Mutating a minibinder against a Shewanella AraC-type protein

The target was an AraC-type DNA-binding domain-containing protein from Shewanella.

Target sequence: MLFSHTLQIVGAQEKAPFHCHNSAQLVYVHIGCQVIYTRTNSILALAGQLIWLPPNVEHKAEGLKHSTLSLMYSTDADMMNLGDSICSLELTPLIIQIMSMKKNGLLPHDSQAQLHYDWVLKDQIARTSPSASMMASKGELDRRLLPVINALTKVPNIKIQLDEYAETCGASTRTLNRLFKQHFQCSFRDVRSRVVMEKAKQLQRDGQKATQIAFELGYASLSAYSAAFHAYRRTTDETLA

Starting binder: MSEIFSIEYEKDFSEEGLEEYLEKLKKEFPEQYNEQAEELLRNKFRKLKELGVEPEEAKRVAVDYAFIWLIYVQ

Structure prediction before any mutation:
């Protein structure tokens, strides 16, 4: 086994304290949403995302929603070096399928077969690039962002507007946009687009037709969806190539 | 019918059921097991119970959670 893997369940607002370990760690979010804090920054981990935690970096986690996670720890010091900073990783279809098989208990039980899947997983991860998306500034995430983040992660939809959440969040639209830029280095619209497009990638891998995907994600037309999706894939595929 | 669920839930979340897992933990990992491991397991199991997680899954998750802290965390 190249990875020690455990499937974990975390409640909303459940916190783990600051800690570190010698093993590198990967966190895959199957369901829900996590914030992972280091001493210097934080990252919002959405469903369908894989997070790299370098060895010996102090971190803590907070569940924003009821979540199901795969936590993986490297069993070998030489396994991977994906950099010295916490980051999200771009995924391949094969990474996602292996993670699904681990969650659902569908991998072979014998140790040799498990090792083969772990080697494939390692190879696929090594071919991805760190994503700068969703990296937040210093400190804990401002909790006024949680109602809109929870809405986006529950039902991803391009029609979600920030002004619909201003009262619930307890802040003006202008303040909420400032907080998004402060924490994520991008606007709410950019965060929304990324959440929606990552869901689109999942639905496409599940075999759904583009017309169904466009409707589910709230696009006004197939043309609008297709343009957005191809632009998104071009950016992510260029980094993976 | 609700009596059946109550019996199974109580049996799986009973203090005796938790103690069985604690004894298994002590036997399989005698050098790592300590009062901190018991506290982590008990606290996590309680949280999972509050979330309505199925008893057998709650036991597995709580045991794994405690082992993460004992094996990997410094």
């Amino acid at each position: 086994m190249l990875f020690s893997h455990t499937l974990q369940i975390v409640g909303a607002q459940e916190k783990a304290p600051f800690h570190c370990h010698n093993s590198a760690q990967l966190v895959y979010v199957h369901i829900g949403c996590q914030v992972i804090y280091t001493r210097t920054n934080s990252i919002l981990a959405l469903a369908g995302q894989l997070i790299w935690l370098p060895p010996n970096v102090e971190h803590k986690a907070e569940g924003l929603k009821h979540s199901t996670l795969s936590l993986m720890y490297s069993t070998d010091a030489d396994m991977m070096n994906l950099g010295d900073s916490i980051c999200s990783l771009e995924l391949t279809p094969l990474i996602i399928q292996i993670m699904s098989m681990k969650k659902n208990g569908l991998l072979p039980h014998d140790s040799q077969a498990q090792l083969h899947y772990d080697w494939v997983l390692k190879d696929q991860i090594a071919r991805t690039s760190p994503s700068a998306s969703m990296m937040a500034s210093k400190g804990e995430l401002d909790r006024r962002l949680l109602p809109v983040i929870n809405a986006l992660t529950k039902v991803p939809n391009i029609k979600i507007q920030l002004d619909e959440y201003a009262e619930t969040c307890g802040a003006s639209t202008r303040t909420l946009n400032r907080l998004f830029k402060q924490h994520f280095q991008c606007s709410f619209r950019d965060v929304r687009s990324r959440v929606v497009m990552e869901k689109a990638k999942q639905l496409q891998r599940d075999g759904q037709k583009a017309t169904q995907i466009a409707f589910e994600l709230g696009y006004a037309s197939l043309s609008a969806y297709s343009a957005a999706f191809h632009a998104y894939r071009r950016t992510t595929d260029e980094t993976l190539a | 019918m609700s009596e059946i669920f109550s019996i199974e839930y109580e049996k799986d979340f009973s203090e005796e059921g938790l103690e069985e897992y604690l004894e298994k933990l002590k036997k399989e990992f005698p050098e790592q097991y300590n009062e901190q491991a018991e506290e982590l397991l008990r606290n996590k199991f309680r949280k999972l119970k509050e979330l309505g997680v199925e008893p057998e899954e709650a036991k597995r998750v709580a045991v794994d959670y405690a082992f993460i802290w004992l094996i990997y965390v410094q």

Every structure and binding change described here was computed, not measured.

The first trial changed binder valine 73 to asparagine, and the predicted grip on the target became far looser. Val73, in the binder's C-terminal loop, had rested against target His19, and the variant could not be placed reliably. A polar amide probably substitutes poorly for that small hydrophobic contact.

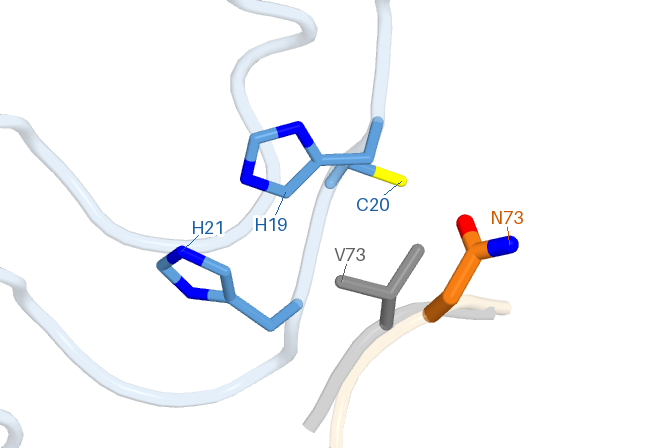
Valine 73 to asparagine near target His19, Cys20 and His21, with the old side chain gray, the new one orange and the target blue. Each close-up shows one of several predicted models, with close polar atoms joined by dashes; the description keeps to bonds found in a majority of the models.

After valine 61 to leucine, valine 73 to tyrosine and glutamine 74 to serine, the binder was predicted to hold on far more loosely than the reference, still the starting design. Val61, in helix 3, had lain against target Gln8 and Ile9, its backbone hydrogen-bonded to Gln8. Val73 had touched target His19, and Gln74 had shared a backbone hydrogen bond with target Cys20. No dependable complex emerged, and the three effects could not be separated.

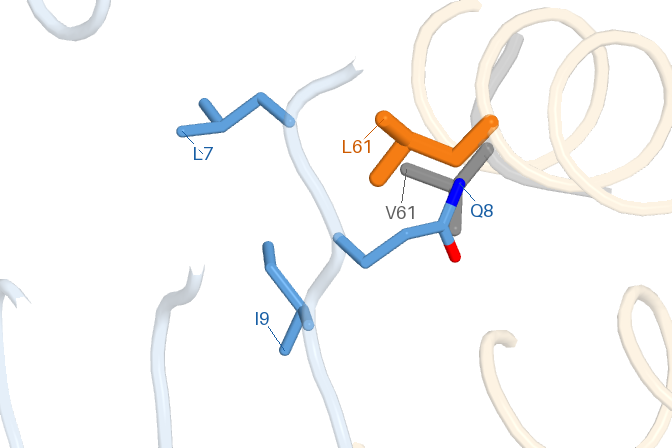
Valine 61 to leucine beside target Leu7, Gln8 and Ile9.

Changing tyrosine 65 to arginine gave a much weaker predicted hit. The ring, on helix 3, had leaned on target Gln8, whereas the variant's binding position was uncertain. A flexible, charged chain presumably could not replace the flat aromatic surface.

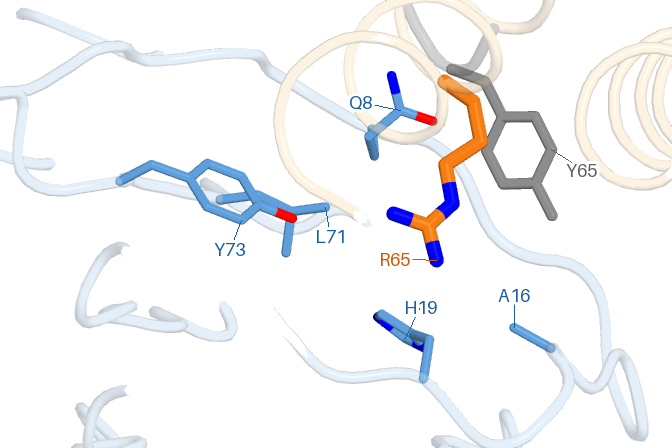
Tyrosine 65 to arginine with target Gln8, Ala16, His19, Leu71 and Tyr73.

With glutamate 56 to lysine and valine 63 to threonine, the modelled binder seemed to bind more strongly, and it became the reference. Neither helix 3 position touched the target consistently before or after, so the contacts did not explain the gain.

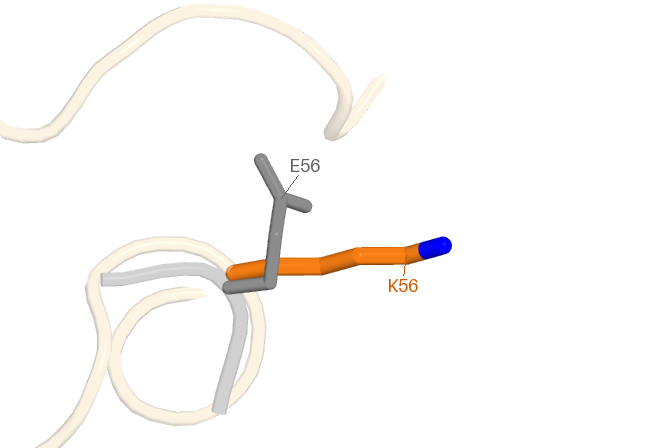
Glutamate 56 to lysine, with no target residue near enough to draw.

Leucine 51 to glutamine with tyrosine 65 to glutamate was a large predicted loss. In the reference, Leu51 on helix 2 covered target Gly11 and His66, while Tyr65 only grazed target Gln8. The variant had no well-defined placement. Both mutations traded nonpolar surface for polar groups, and either could have been responsible.

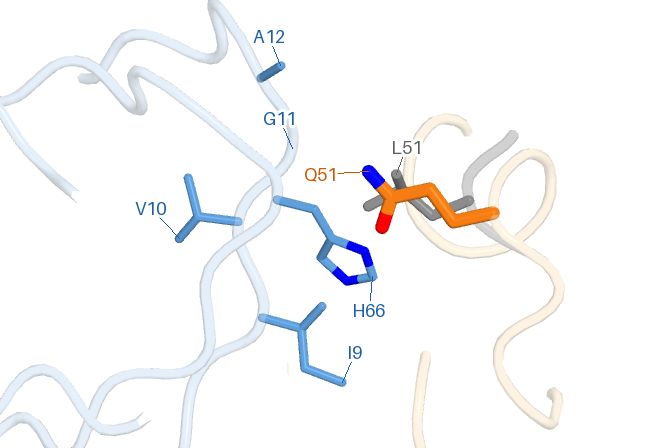
Leucine 51 to glutamine, overlaid on the earlier pose, near target Ile9, Gly11 and His66.

Glutamate 10 to phenylalanine, leucine 41 to isoleucine and alanine 62 to leucine together tightened the predicted grip, and all were carried forward. These positions, in a loop, helix 2 and helix 3 respectively, made no lasting target contact in either design. Elsewhere, binder Tyr72 picked up target Ser23 and binder Leu48 lost its contact with target Ile9. Altered packing within the binder may have helped, but the contacts offered no clear explanation.

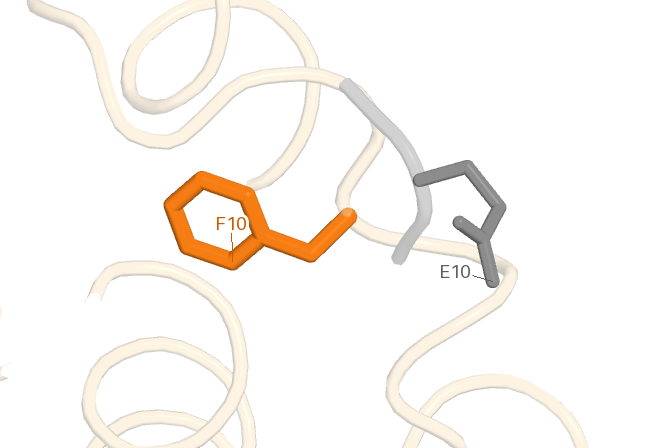
Glutamate 10 to phenylalanine, with the old binder overlaid on the new pose and no target residue near enough to draw.

After isoleucine 68 to phenylalanine and tryptophan 69 to phenylalanine, both in helix 3, the computed hold was far looser than the reference's. Phe68 kept the isoleucine's contact with target Tyr73 and also reached target His19 and His21. Phe69, however, lost the tryptophan's contacts with target Pro17 and His19, and binder Tyr72 left target Ser23. New hydrogen bonds from binder Arg60 and Asp64 to the target backbone did not compensate. Losing the broad indole ring is a plausible cause, though crowding at 68 could have contributed.

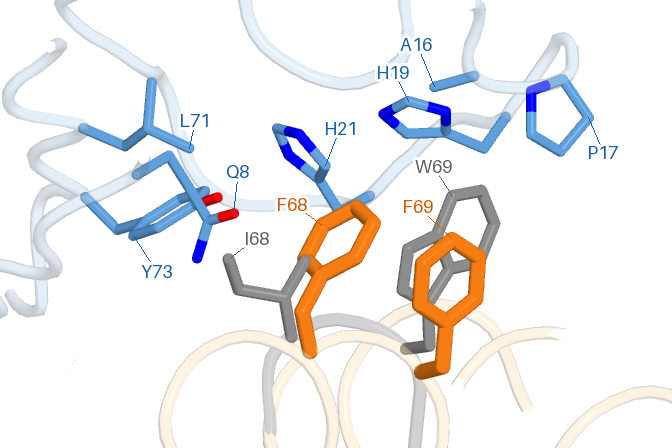
Isoleucine 68 to phenylalanine and tryptophan 69 to phenylalanine near target Pro17, His19, His21 and Tyr73.

Isoleucine 68 to threonine gave a predicted hit comparable to the reference and was not kept. Where isoleucine had sat against target Tyr73, the smaller threonine only brushed it and target Thr6. Meanwhile binder Arg60 gained hydrogen bonds to the backbone of target Lys102 and Lys103, and binder Val61 reached target Leu7, perhaps offsetting the lighter contact.

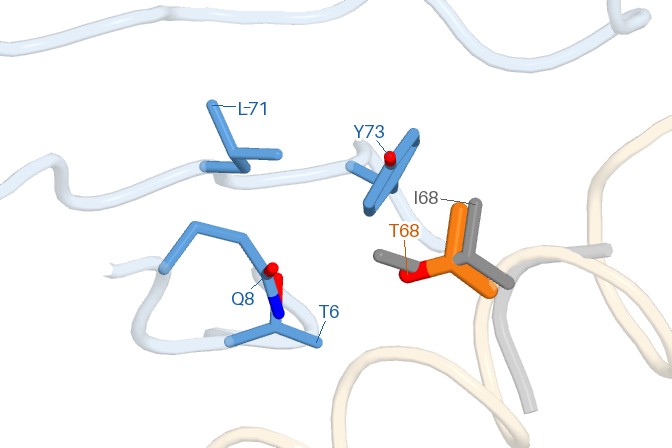
Isoleucine 68 to threonine beside target Thr6, Gln8, Leu71 and Tyr73.

With lysine 44 to histidine, lysine 47 to glutamine and leucine 48 to valine, all in helix 2, the modelled binder appeared to bind far less strongly. Lys44 had hydrogen-bonded to the backbone of target Ile9 and formed a salt bridge with target Glu14. Lys47 had lain against the same glutamate, and Leu48 had just reached Ile9. The variant could not be positioned with confidence. Removing positive charge beside Glu14 is a likely reason, although no mutation was tested alone.

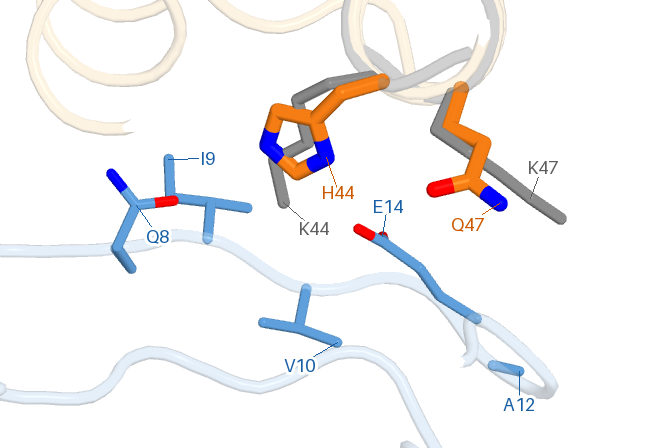
Lysine 44 to histidine and lysine 47 to glutamine, overlaid on the earlier pose, near target Ile9 and Glu14.

Leucine 51 to asparagine, tyrosine 65 to serine and valine 73 to threonine amounted to a large predicted loss. The original side chains had met target Gly11, Gln8 and His19 respectively, and the variant had no trustworthy arrangement on the target. Each replacement was more polar, consistent with these spots preferring hydrophobic or aromatic cover.

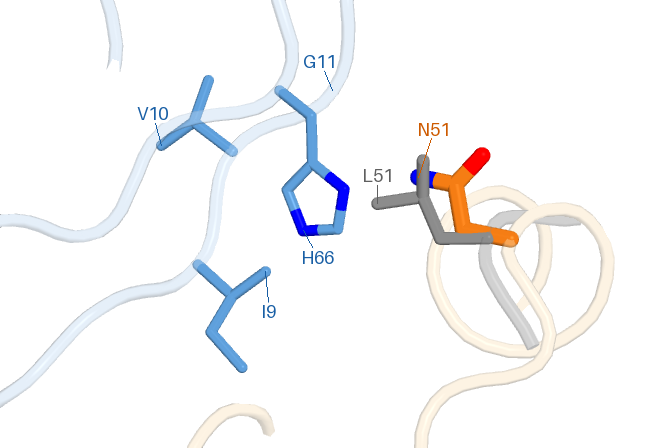
Leucine 51 to asparagine, overlaid on the earlier pose, near target Ile9, Gly11 and His66.

The tyrosine 72 to isoleucine variant had a tighter predicted grip and became the reference. The tyrosine, late in helix 3, had hydrogen-bonded to target Ser4 and touched target Ser23 and Tyr73. Isoleucine gave up the serines, kept Tyr73 and added target His21, suggesting that an aliphatic chain fits better against those rings. Binder Arg60 bonded to the backbone of target Lys102 and Lys103, and binder Val61 met target Leu7, but these contacts had also accompanied threonine 68 without a net gain.

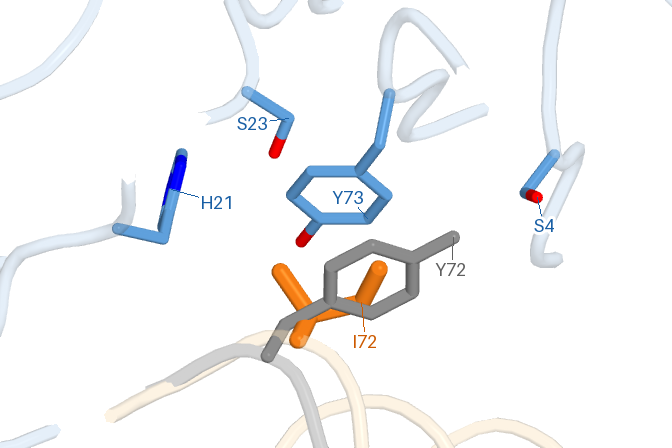
Tyrosine 72 to isoleucine among target Ser4, His21, Ser23 and Tyr73.

After isoleucine 72 to methionine, the binder was expected to hold on about as tightly as the reference, so isoleucine stayed. Methionine retained target Tyr73 but lost target His21. The histidine contact therefore looked dispensable, and an aliphatic chain against the tyrosine may be enough.

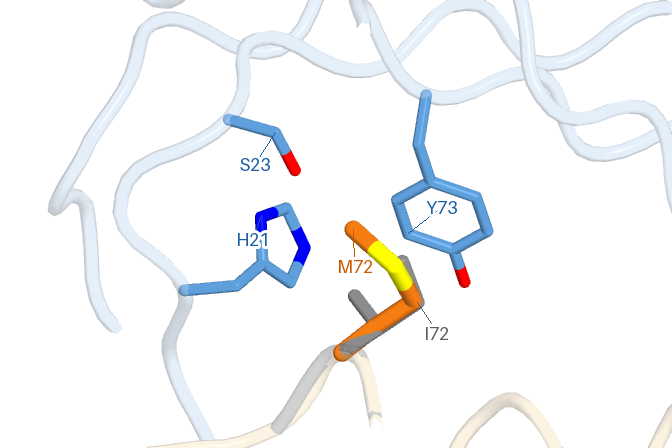
Isoleucine 72 to methionine near target His21, Ser23 and Tyr73.

Isoleucine 68 to tryptophan with valine 73 to asparagine gave a much weaker predicted hit. Trp68 hydrogen-bonded to target Tyr73 and reached target His19, but abandoned the isoleucine's contacts with target Thr6 and Gln8. Asn73 only skimmed target His19, Cys20 and His21, where valine had sat against His19. Binder Phe67 also lost target Ser4, and binder Gln74 its hydrogen bond to target Asn22. The asparagine had been damaging alone, so the tryptophan's share was unclear.

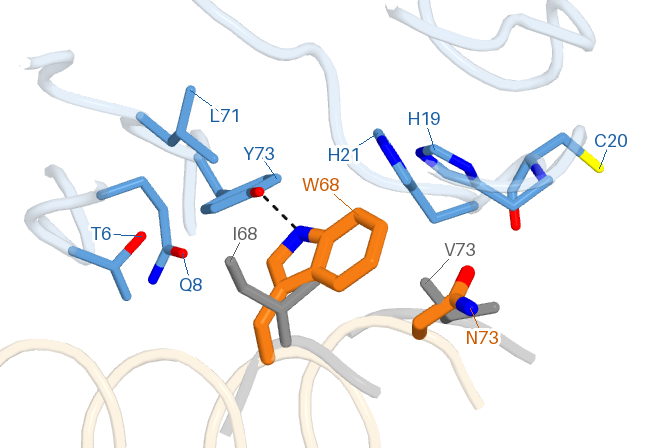
Isoleucine 68 to tryptophan and valine 73 to asparagine near target Thr6, Gln8, His19 and Tyr73.

With leucine 48 to phenylalanine, valine 61 to methionine and phenylalanine 67 to leucine, modelled binding seemed far weaker. Leu48 had grazed target Ile9, Val61 had fitted along target Leu7, Gln8 and Ile9, and Phe67, on helix 3, had covered target Ser4 and Thr6. No convincing complex was predicted. A longer chain at 61 may have pushed the helix off the target strand, though the other mutations could also have mattered.

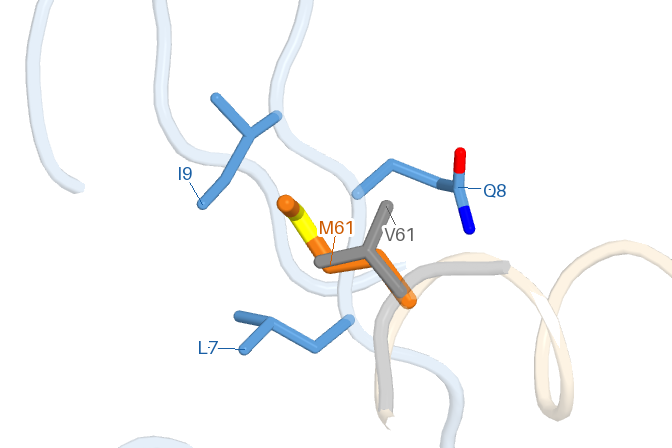
Valine 61 to methionine, overlaid on the earlier pose, beside target Leu7, Gln8 and Ile9.

Lysine 44 to histidine, glutamate 57 to tyrosine and valine 61 to phenylalanine were together a large predicted loss. Lys44 had bonded to target Ile9 and Glu14, Glu57 on helix 3 had flanked Ile9, and Val61 had lain close along the same strand. The variant's placement was again unresolved. Losing the salt bridge and crowding the strand are both plausible causes.

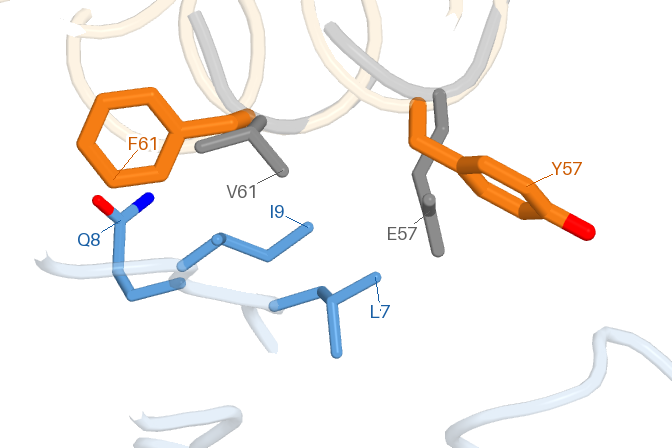
Valine 61 to phenylalanine and glutamate 57 to tyrosine, overlaid on the earlier pose, beside target Leu7, Gln8 and Ile9.

The best design overall carried Phe10, Ile41, Lys56, Leu62, Thr63 and Ile72, and was predicted to bind far better than the start, with a confidently modelled interface.

Final binder: MSEIFSIEYFKDFSEEGLEEYLEKLKKEFPEQYNEQAEELIRNKFRKLKELGVEPKEAKRVLTDYAFIWLIIVQ

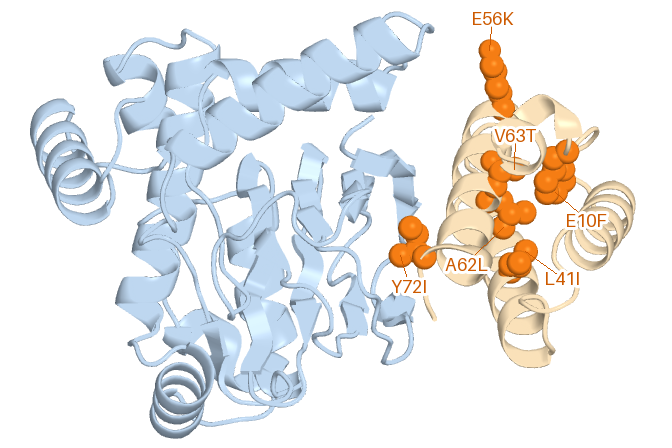
The final complex, with the target pale blue, the binder pale orange and side chains that differ from the start as orange spheres.

The predictions favor a binder whose helix 3 lies closely along the target strand from Ser4 to Ile9, with a compact valine at 61, aromatic rings at 65 and 67, and Arg60 and Asp64 bonding to target backbone. On helix 2, they favor lysines at 44 and 47 beside target Glu14 and leucine at 51 over target Gly11. Around target Pro17, His19 and Tyr73, they favor tryptophan at binder position 69, isoleucine or methionine at 72 and valine at 73, while 68 accepts isoleucine or threonine.

The clearest mutations to avoid are arginine at 65 and asparagine at 73, each a large predicted loss alone. Larger residues at 61 or 68, polar ones at 51, a smaller ring at 69 and removal of the lysines at 44 and 47 also fared badly, but only in combinations. Positions away from the interface deserve attention too, since mutations there brought predicted gains.